On the target, labeled a penicillin-binding protein (the chain used may be one domain of it), the residue to know first is L115. This greasy leucine sits in a strand with charged R113 nearby in sequence, and the site around it mixes oily side chains such as L26 and L108 with charged ones such as R23, R40 and E119. A binder therefore had to cover grease and satisfy charge within the same small footprint.

Target sequence: MTLRRAPLLTLLLALGTMPAQARVRLGDALPAHPWVSPGREVIVVYSHDCGDLGELWRAILDSGLPVRAVNAEDIPAPAPSGVNVWRGADATTFARSLRVGTYPAVILAQGGRILNAWEGTFRGDLGLADLDGPATP

The binder was a nanobody, a single antibody domain that reaches its target mostly through three loops, CDR1 to CDR3.

Starting nanobody sequence: QVQLVESGGGLVQAGGSLRLSCAASRSIFSFVYMGWYRQAPGKQRELVADIFSDGATNYADSVKGRFTIARDNAKNTAYLQMNSLKPEDTAVYYCNAIRLTRGAPDLWGQGTQVTVSS

In silico complex, binder last:
């Protein structure tokens, strides 16, 4: 066994260790979707395998921003009343095109462009934009 | 801790011009988005103009053709050139920025007053 083969094998193993699943890319356009995106909006991408999302839903709905719910799999999962849920093959394609690594995912978008993203378990306020802002003097 | 600092506000007569600047207190950050919002007394804050890191811009209809947004990515600074000012443009102008870092909180400046006298 030559020293050259050991370094090359180690290098190949390092090169063979693919990066972790690709993550939502900030600044990109949202994938094709069935709603109009004129301003700031929150997109929730979730699945039937998510646990209790009550705190997440409350935080998102309290933001006062338009909410877009995307069921990433073609298996029904609960959402609050009054929230329109997009489900089906096209919704699954949307979720996969975002390259979400962990459900649930929350996407903040402006004019159909991705500003921010959170993935996984949530415990309270996401710090979403408040268009009323701080109190004025 | 990163703060946004607005400058360039003040009193101007109708038809005049002002240039607002918004800079991060620590210049090492990159922003995916920078935007100018304004709020007049008793009104909700409204978008005036915004710009993405690739240079794409949007404007409120009320300011199109009069206001121009630009950014200097090297300085992480946004500029709002406001021409042909009207009394209706009187408001506190706020800078908003979102870092090119997933999960980072929104940044808002403290605001700068623009007053347009007739």
């Amino acid at each position: 066994m030559t020293l050259r083969r050991a370094p090359l094998l180690t290098l190949l193993l390092a090169l063979g260790t693919m990066p972790a699943q690709a993550r939502v890319r900030l600044g990109d356009a949202l994938p094709a979707h069935p709603w109009v995106s004129p301003g700031r909006e929150v997109i929730v991408v979730y699945s039937h395998d998510c646990g209790d999302l009550g705190e997440l839903w409350r935080a998102i709905l309290d933001s006062g921003l338009p909410v877009r719910a995307v069921n990433a799999e073609d298996i029904p999962a609960p959402a609050p009343s009054g929230v329109n849920v997009w489900r089906g093959a096209d919704a699954t394609t949307f979720a996969r095109s975002l390259r979400v690594g962990t459900y649930p995912a929350v996407i903040l978008a402006q004019g159909g462009r991705i500003l921010n993203a959170w993935e996984g378990t949530f415990r309270g306020d996401l710090g979403l934009a408040d268009l009323d802002g701080p109190a004025t003097p | 801790q990163v703060q946004l600092v607005e400058s360039g506000g003040g009193l101007v007569q109708a038809g005049g011009s002002l240039r607002l600047s918004c800079a991060a207190s620590r210049s090492i950050f990159s922003f995916v988005y920078m935007g100018w919002y304004r709020q007049a007394p008793g009104k909700q804050r409204e978008l005036v103009a915004d710009i993405f890191s690739d240079g794409a811009t949007n404007y409120a209809d009320s300011v199109k053709g009069r206001f121009t947004i630009a950014r200097d990515n090297a300085k992480n600074t946004a500029y709002l050139q406001m021409n042909s000012l009207k009394p209706e443009d009187t408001a506190v102008y706020y800078c908003n920025a979102i870092r090119l870092t997933r999960g980072a909180p929104d940044l808002w400046g403290q605001g700068t007053q623009v007053t347009v006298s007739s």

Numbering ran sequentially along each chain, so nanobody positions don't follow antibody schemes. Everything reported here, poses and rankings alike, was calculated by structure prediction; none of it was measured.

In the starting model, nanobody V32 and Y33 in CDR1, F52 in CDR2 and I98 in CDR3 all packed against target L115. D54 in CDR2 formed a salt bridge with target R113, and D106 in CDR3 formed one with target R40, which also took hydrogen bonds from Y37 and N96. Further along CDR3, R102 reached target E119, while the backbones of G103 and A104 hydrogen-bonded to target N116. This was the first template.

The first mutant carried four substitutions: Y33L, D54Y, R102T and D106N. In the template, Y33 packed on target Q110 and L115, D54 and D106 held their salt bridges with R113 and R40, and R102 paired with E119 while lying close to the like-charged R23. The mutant scored far below the template in the calculation, and the template stayed as it was. None of the new side chains settled into a reliable predicted position. The set removed three charged groups at once, which may have cost salt bridges, but the four effects can't be separated.

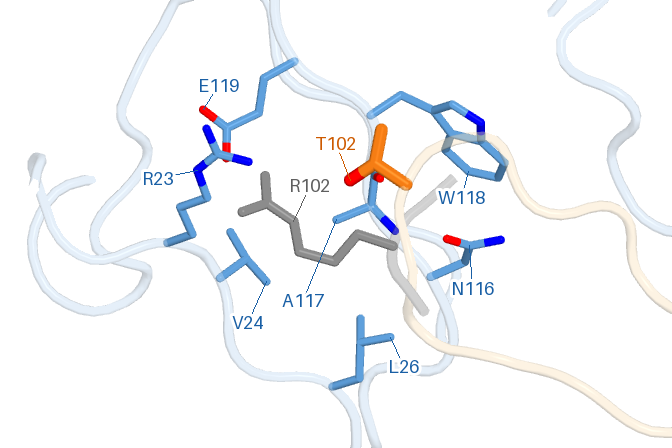
R102T laid onto the earlier design's pose, with the old side chain in gray, the new one in orange and target residues, including R23, L26 and E119, in blue. The close-ups each come from a single predicted structure, whose polar contacts are dashed; a bond that most other predictions lack is treated as absent in the text.

Next came a single substitution, I98W, in the middle of CDR3, where the isoleucine packed on target L115. The calculation strongly disfavored it, so I98 was kept. The tryptophan could not be placed with any certainty. It is much bulkier than isoleucine, and it was probably too large for the space beside L115.

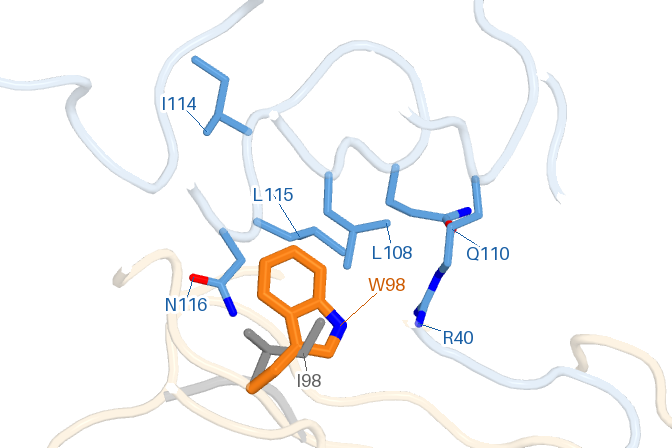
I98W laid onto the earlier design's pose, with target residues including L108, L115 and N116.

A104P, also in CDR3, changed a residue whose contact came from its backbone, a hydrogen bond to target N116. By the model, this mutant was much less likely to bind, and A104 stayed. The proline had no dependable predicted pose. Its ring stiffens the backbone, which plausibly disturbed a contact that the backbone itself had to make.

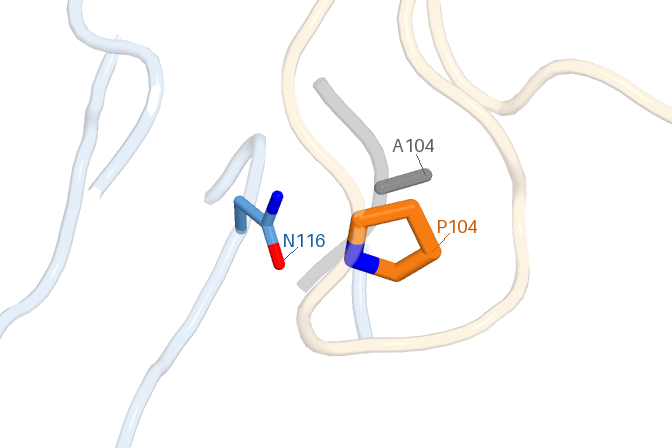
A104P beside target N116.

Another mutant combined D54T, I98P, L100F and D106E. The old residues contributed D54's salt bridge with target R113, I98's packing on L115, L100's packing on L26, and D106's salt bridge with R40 along with packing on A129. It ranked far worse than the template, which was left unchanged. All four replacements lacked a trustworthy position in the model. D106E kept the negative charge, so loss of charge at that position can't be the explanation; beyond that, the mixture hides which substitution did the harm.

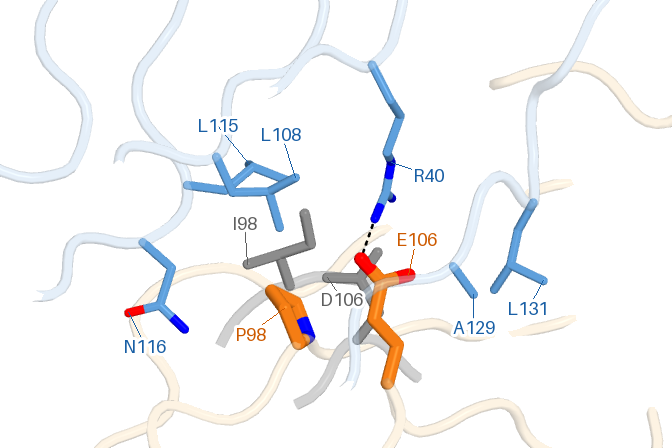
D106E and I98P, with target residues including R40, L115 and A129.

The following mutant paired I98R with R102Q. I98 packed on target L115, and R102 both bridged to E119 and crowded the like-charged R23. The pair was expected to hurt binding badly, and neither substitution was kept. Neither new side chain found a clear predicted place. Putting a charged arginine against the oily L115 is a likely part of the problem, though this mutant alone could not clear or convict R102Q.

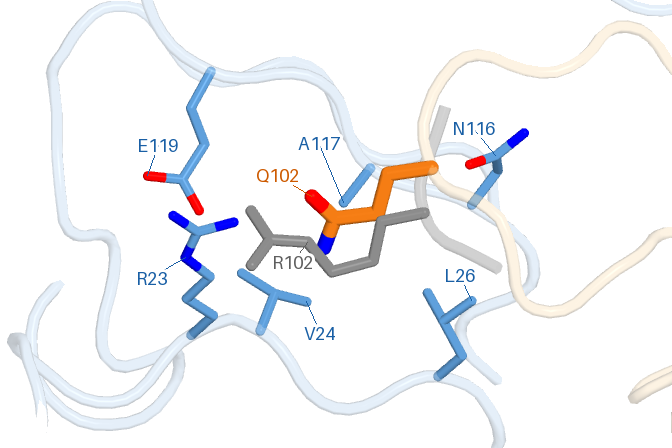
R102Q laid onto the earlier design's pose, with target residues including R23, V24 and E119.

Then Y33N in CDR1 was combined with D106Y in CDR3. Y33 packed on target Q110 and L115; D106 held R40 by a salt bridge and packed on A129. The mutant scored far below the template, which again carried on unchanged. Here the model did place the new side chains: N33 still packed on L115 but no longer on Q110, and Y106 shifted to D130 and L131. The hydrogen bond from nanobody N96 to R40 also vanished. A few contacts appeared elsewhere, including F52 on target G27, without rescuing the ranking. The loss of charge opposite R40 may have mattered, but the pair doesn't isolate it.

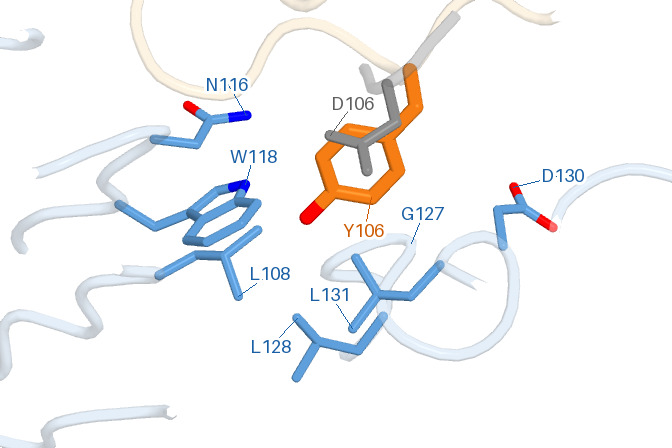
D106Y, with target residues including L108, D130 and L131.

L100M was tried alone. This CDR3 leucine packed on target L26. The calculation favored the substitution, and M100 became part of the template. The predicted contact with L26 actually became lighter, so the contacts don't explain the gain.

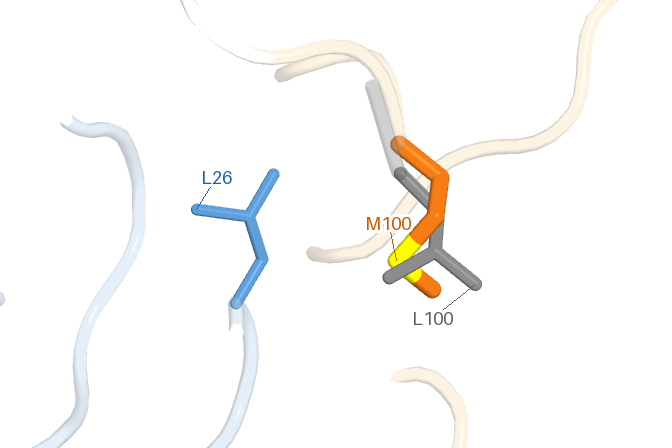
L100M beside target L26.

On that template, T101E and R102Q were made together. T101 made only slight contact with target L26 and N116. R102 packed on R23 and L26 and still lay near R23's matching charge, but its salt bridge with E119 was no longer present in this template. The double mutant ranked better, and both substitutions were carried forward. E101 kept the same faint contacts, while the Q102 side chain hydrogen-bonded to the backbone of V24 and to E119 and packed on A117. Replacing a positive charge near R23 with a neutral polar group probably eased repulsion, but the share owed to T101E is unknown.

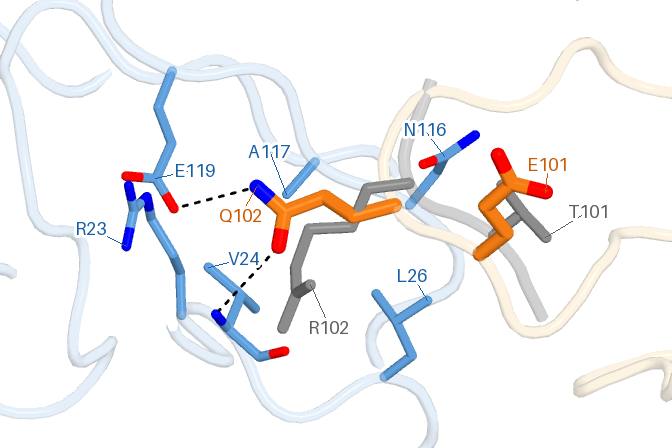
R102Q and T101E, with target residues including R23, V24, A117 and E119.

D50S tested a CDR2 residue that only grazed target Q110. The mutant scored below the template, by a plain rather than a large margin, and D50 was retained. The serine made no lasting contact with the target. It is smaller and uncharged, but so slight a starting contact leaves the drop largely unexplained.

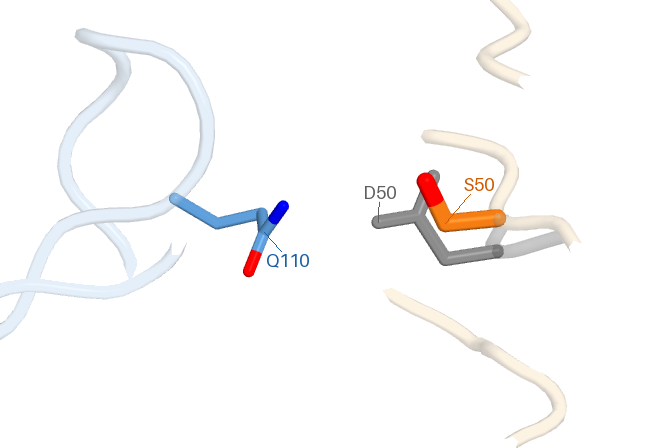
D50S beside target Q110.

F31L and M100V were then combined. F31, in CDR1, had no stable contact with the target, and M100 touched L26 only lightly. The calculation strongly disfavored the pair, and both original residues stayed. The predicted contacts hardly changed: L31 still had none that lasted, and V100 still brushed L26. The contacts therefore give no reason for so large a fall, nor do they say which substitution caused it.

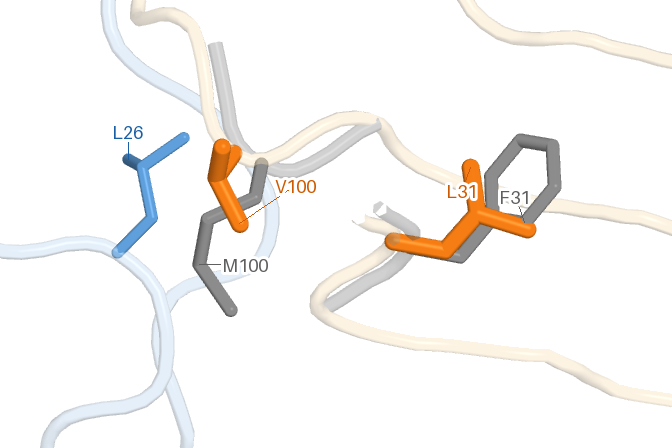
M100V and F31L, with target residue L26.

M100I examined position 100 by itself, again starting from light contact with target L26. It was less likely to bind than the template, by the model, and M100 was kept. Isoleucine made the same light contact. Both side chains are oily, so polarity doesn't account for the difference, and the contact pattern doesn't either.

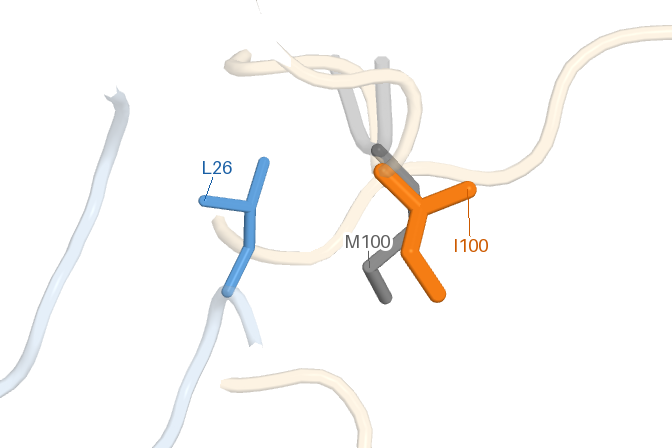
M100I beside target L26.

The next mutant made four changes: Y33W in CDR1, with I98F, Q102N and G103N in CDR3. Y33 packed on target Q110 and L115, and I98 on L115. Q102 hydrogen-bonded to V24's backbone and to E119 and packed on A117, while G103 used its own backbone to bond N116 and A117. The set was expected to help, and all four substitutions joined the template. F98 now packed on L108, L115, N116 and L131, a wider reach than I98 had. W33 kept L115 but not Q110. N102 held V24's backbone through its side chain and packed on L26, and N103 kept the backbone bonds and added packing on W118. The hydrogen bond from N96 and the salt bridge from D106, both to R40, were lost. The larger aromatic F98 probably supplied some of the gain by covering more grease, but the four contributions remain entangled.

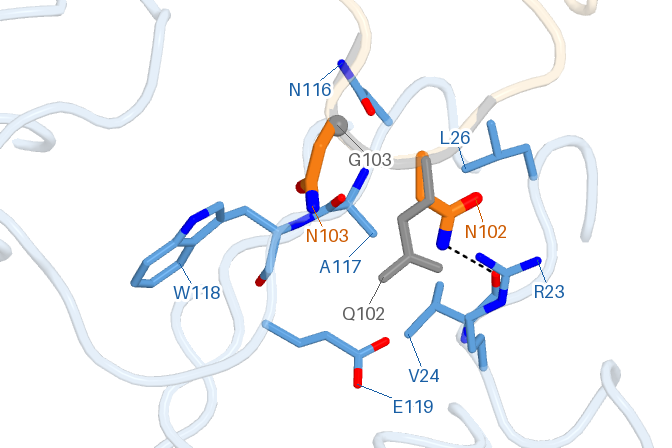
Q102N and G103N, with target residues including V24, L26, N116 and W118.

V32D and D50N followed as a pair. V32, in CDR1, packed on target L26 and L115, and D50 lightly touched Q110. The mutant ranked far worse, so the template held. Neither replacement could be placed reliably. A charged aspartate is a poor match for two leucines, which may explain much of the loss, although D50N was present too.

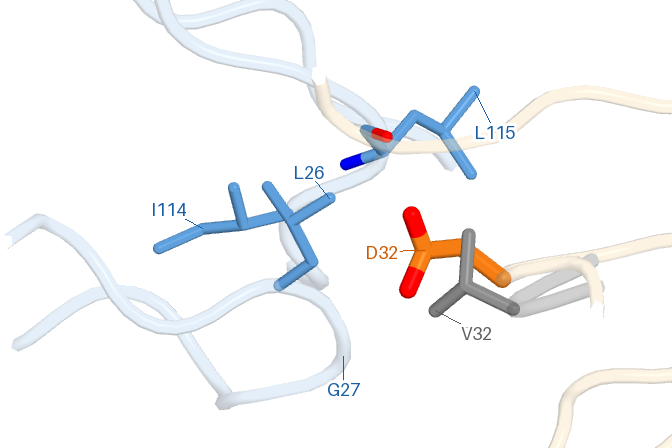
V32D laid onto the earlier design's pose, with target residues including L26 and L115.

F98G removed the side chain that packed on target L108, L115, N116 and L131. It scored far below the template, and F98 remained. The model gave the glycine no firm position. With no side chain to offer, glycine could not cover that oily surface, which is the likely reason.

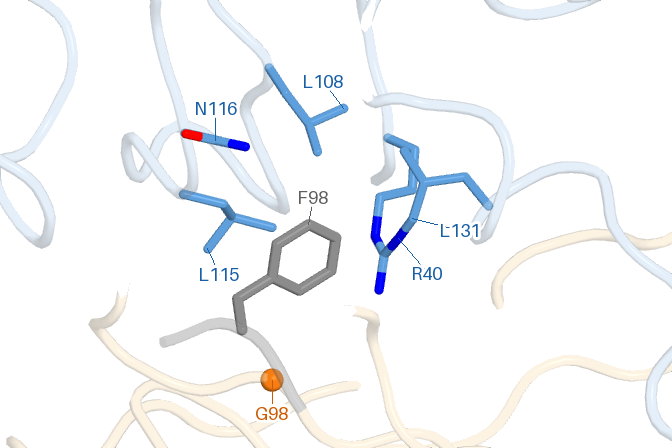
F98G, with target residues including L108, L115 and L131.

F98L was then joined with N102R. F98 had its broad packing, and N102 hydrogen-bonded to V24's backbone and packed on L26. By the model, the double mutant was much less likely to bind, and neither change was adopted. L98 packed only on L115. R102 regained a salt bridge with E119 and packed on R23, L26 and E119, but it again sat near R23's like charge. Shrunken packing and renewed repulsion are both plausible causes, and this mutant can't divide the blame.

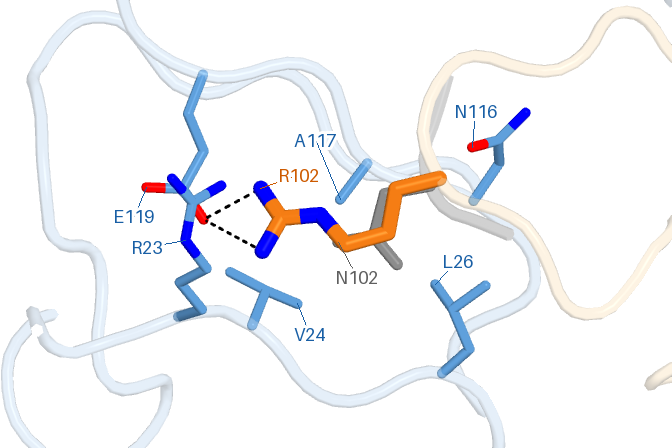
N102R, with target residues including R23, V24, L26 and E119.

F98R, a single substitution, put an arginine where F98 packed on target L108, L115, N116 and L131. The calculation disfavored it strongly, and the template kept F98. The arginine had no settled predicted pose. Burying a positive charge among leucines was probably costly.

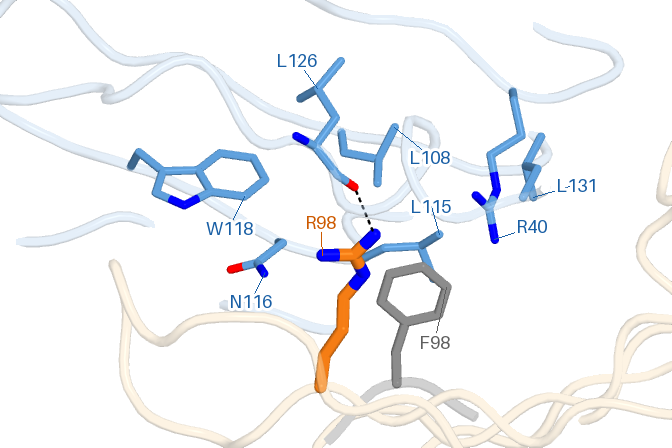
F98R, with target residues including R40, L108, L115 and L131.

No mutant after the one carrying Y33W, I98F, Q102N and G103N had displaced it, so that design was the overall best. It differed from the starting nanobody by Y33W, I98F, L100M, T101E, R102N and G103N, and it ranked far better in the calculation.

Best nanobody sequence: QVQLVESGGGLVQAGGSLRLSCAASRSIFSFVWMGWYRQAPGKQRELVADIFSDGATNYADSVKGRFTIARDNAKNTAYLQMNSLKPEDTAVYYCNAFRMENNAPDLWGQGTQVTVSS

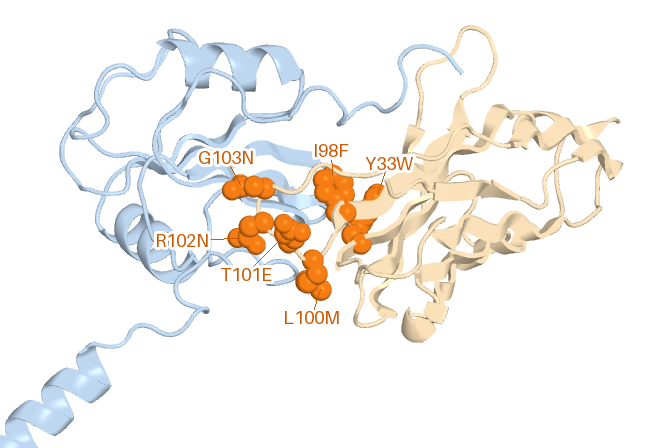
The whole complex, with the target in pale blue, the nanobody in pale orange and the side chains that differ from the start as orange spheres.

Taken together, the predictions favored a binder that laid an oily, aromatic surface over target L115 and its neighbors. Position 98 carried the clearest lesson. Phenylalanine was present in the best design, while glycine and arginine each failed badly when tested alone against it. Tryptophan failed alone in the earlier isoleucine background, so size appeared to have an upper limit. Leucine did poorly only alongside N102R, which leaves its own effect open. Positions 32 and 52 added oily packing on L115, and the one charged replacement at 32 fared badly, though in company. An aromatic residue at 33 fit the best design, but it was never isolated.

Position 102 seemed to suit a neutral polar side chain that could reach V24's backbone. Arginine there lay close to target R23, and its salt bridge with E119 did not rescue the mutant that restored it. Asparagine at 103 was compatible with the backbone bonds to N116 and A117. A104 was best left alone, since proline there was strongly disfavored. At position 100, methionine was preferred over leucine and isoleucine in single changes, for reasons the contacts don't show.

For charge, D54 opposite target R113 was worth keeping, although its replacements were tested only in groups. D106 was less clear: every mutant that changed it fell sharply, always with other changes present, yet the best design had lost its salt bridge with R40. D50 also merited keeping, since serine alone ranked worse. In the framework, Y37 still hydrogen-bonded to R40, while R45, Y94 and W108 met the target's D130 to P134 loop; none of these was varied, so their value is inferred from contacts alone. The main things to avoid, by these predictions, were charge against the leucines, positive charge beside R23, and a stiffened backbone at 104.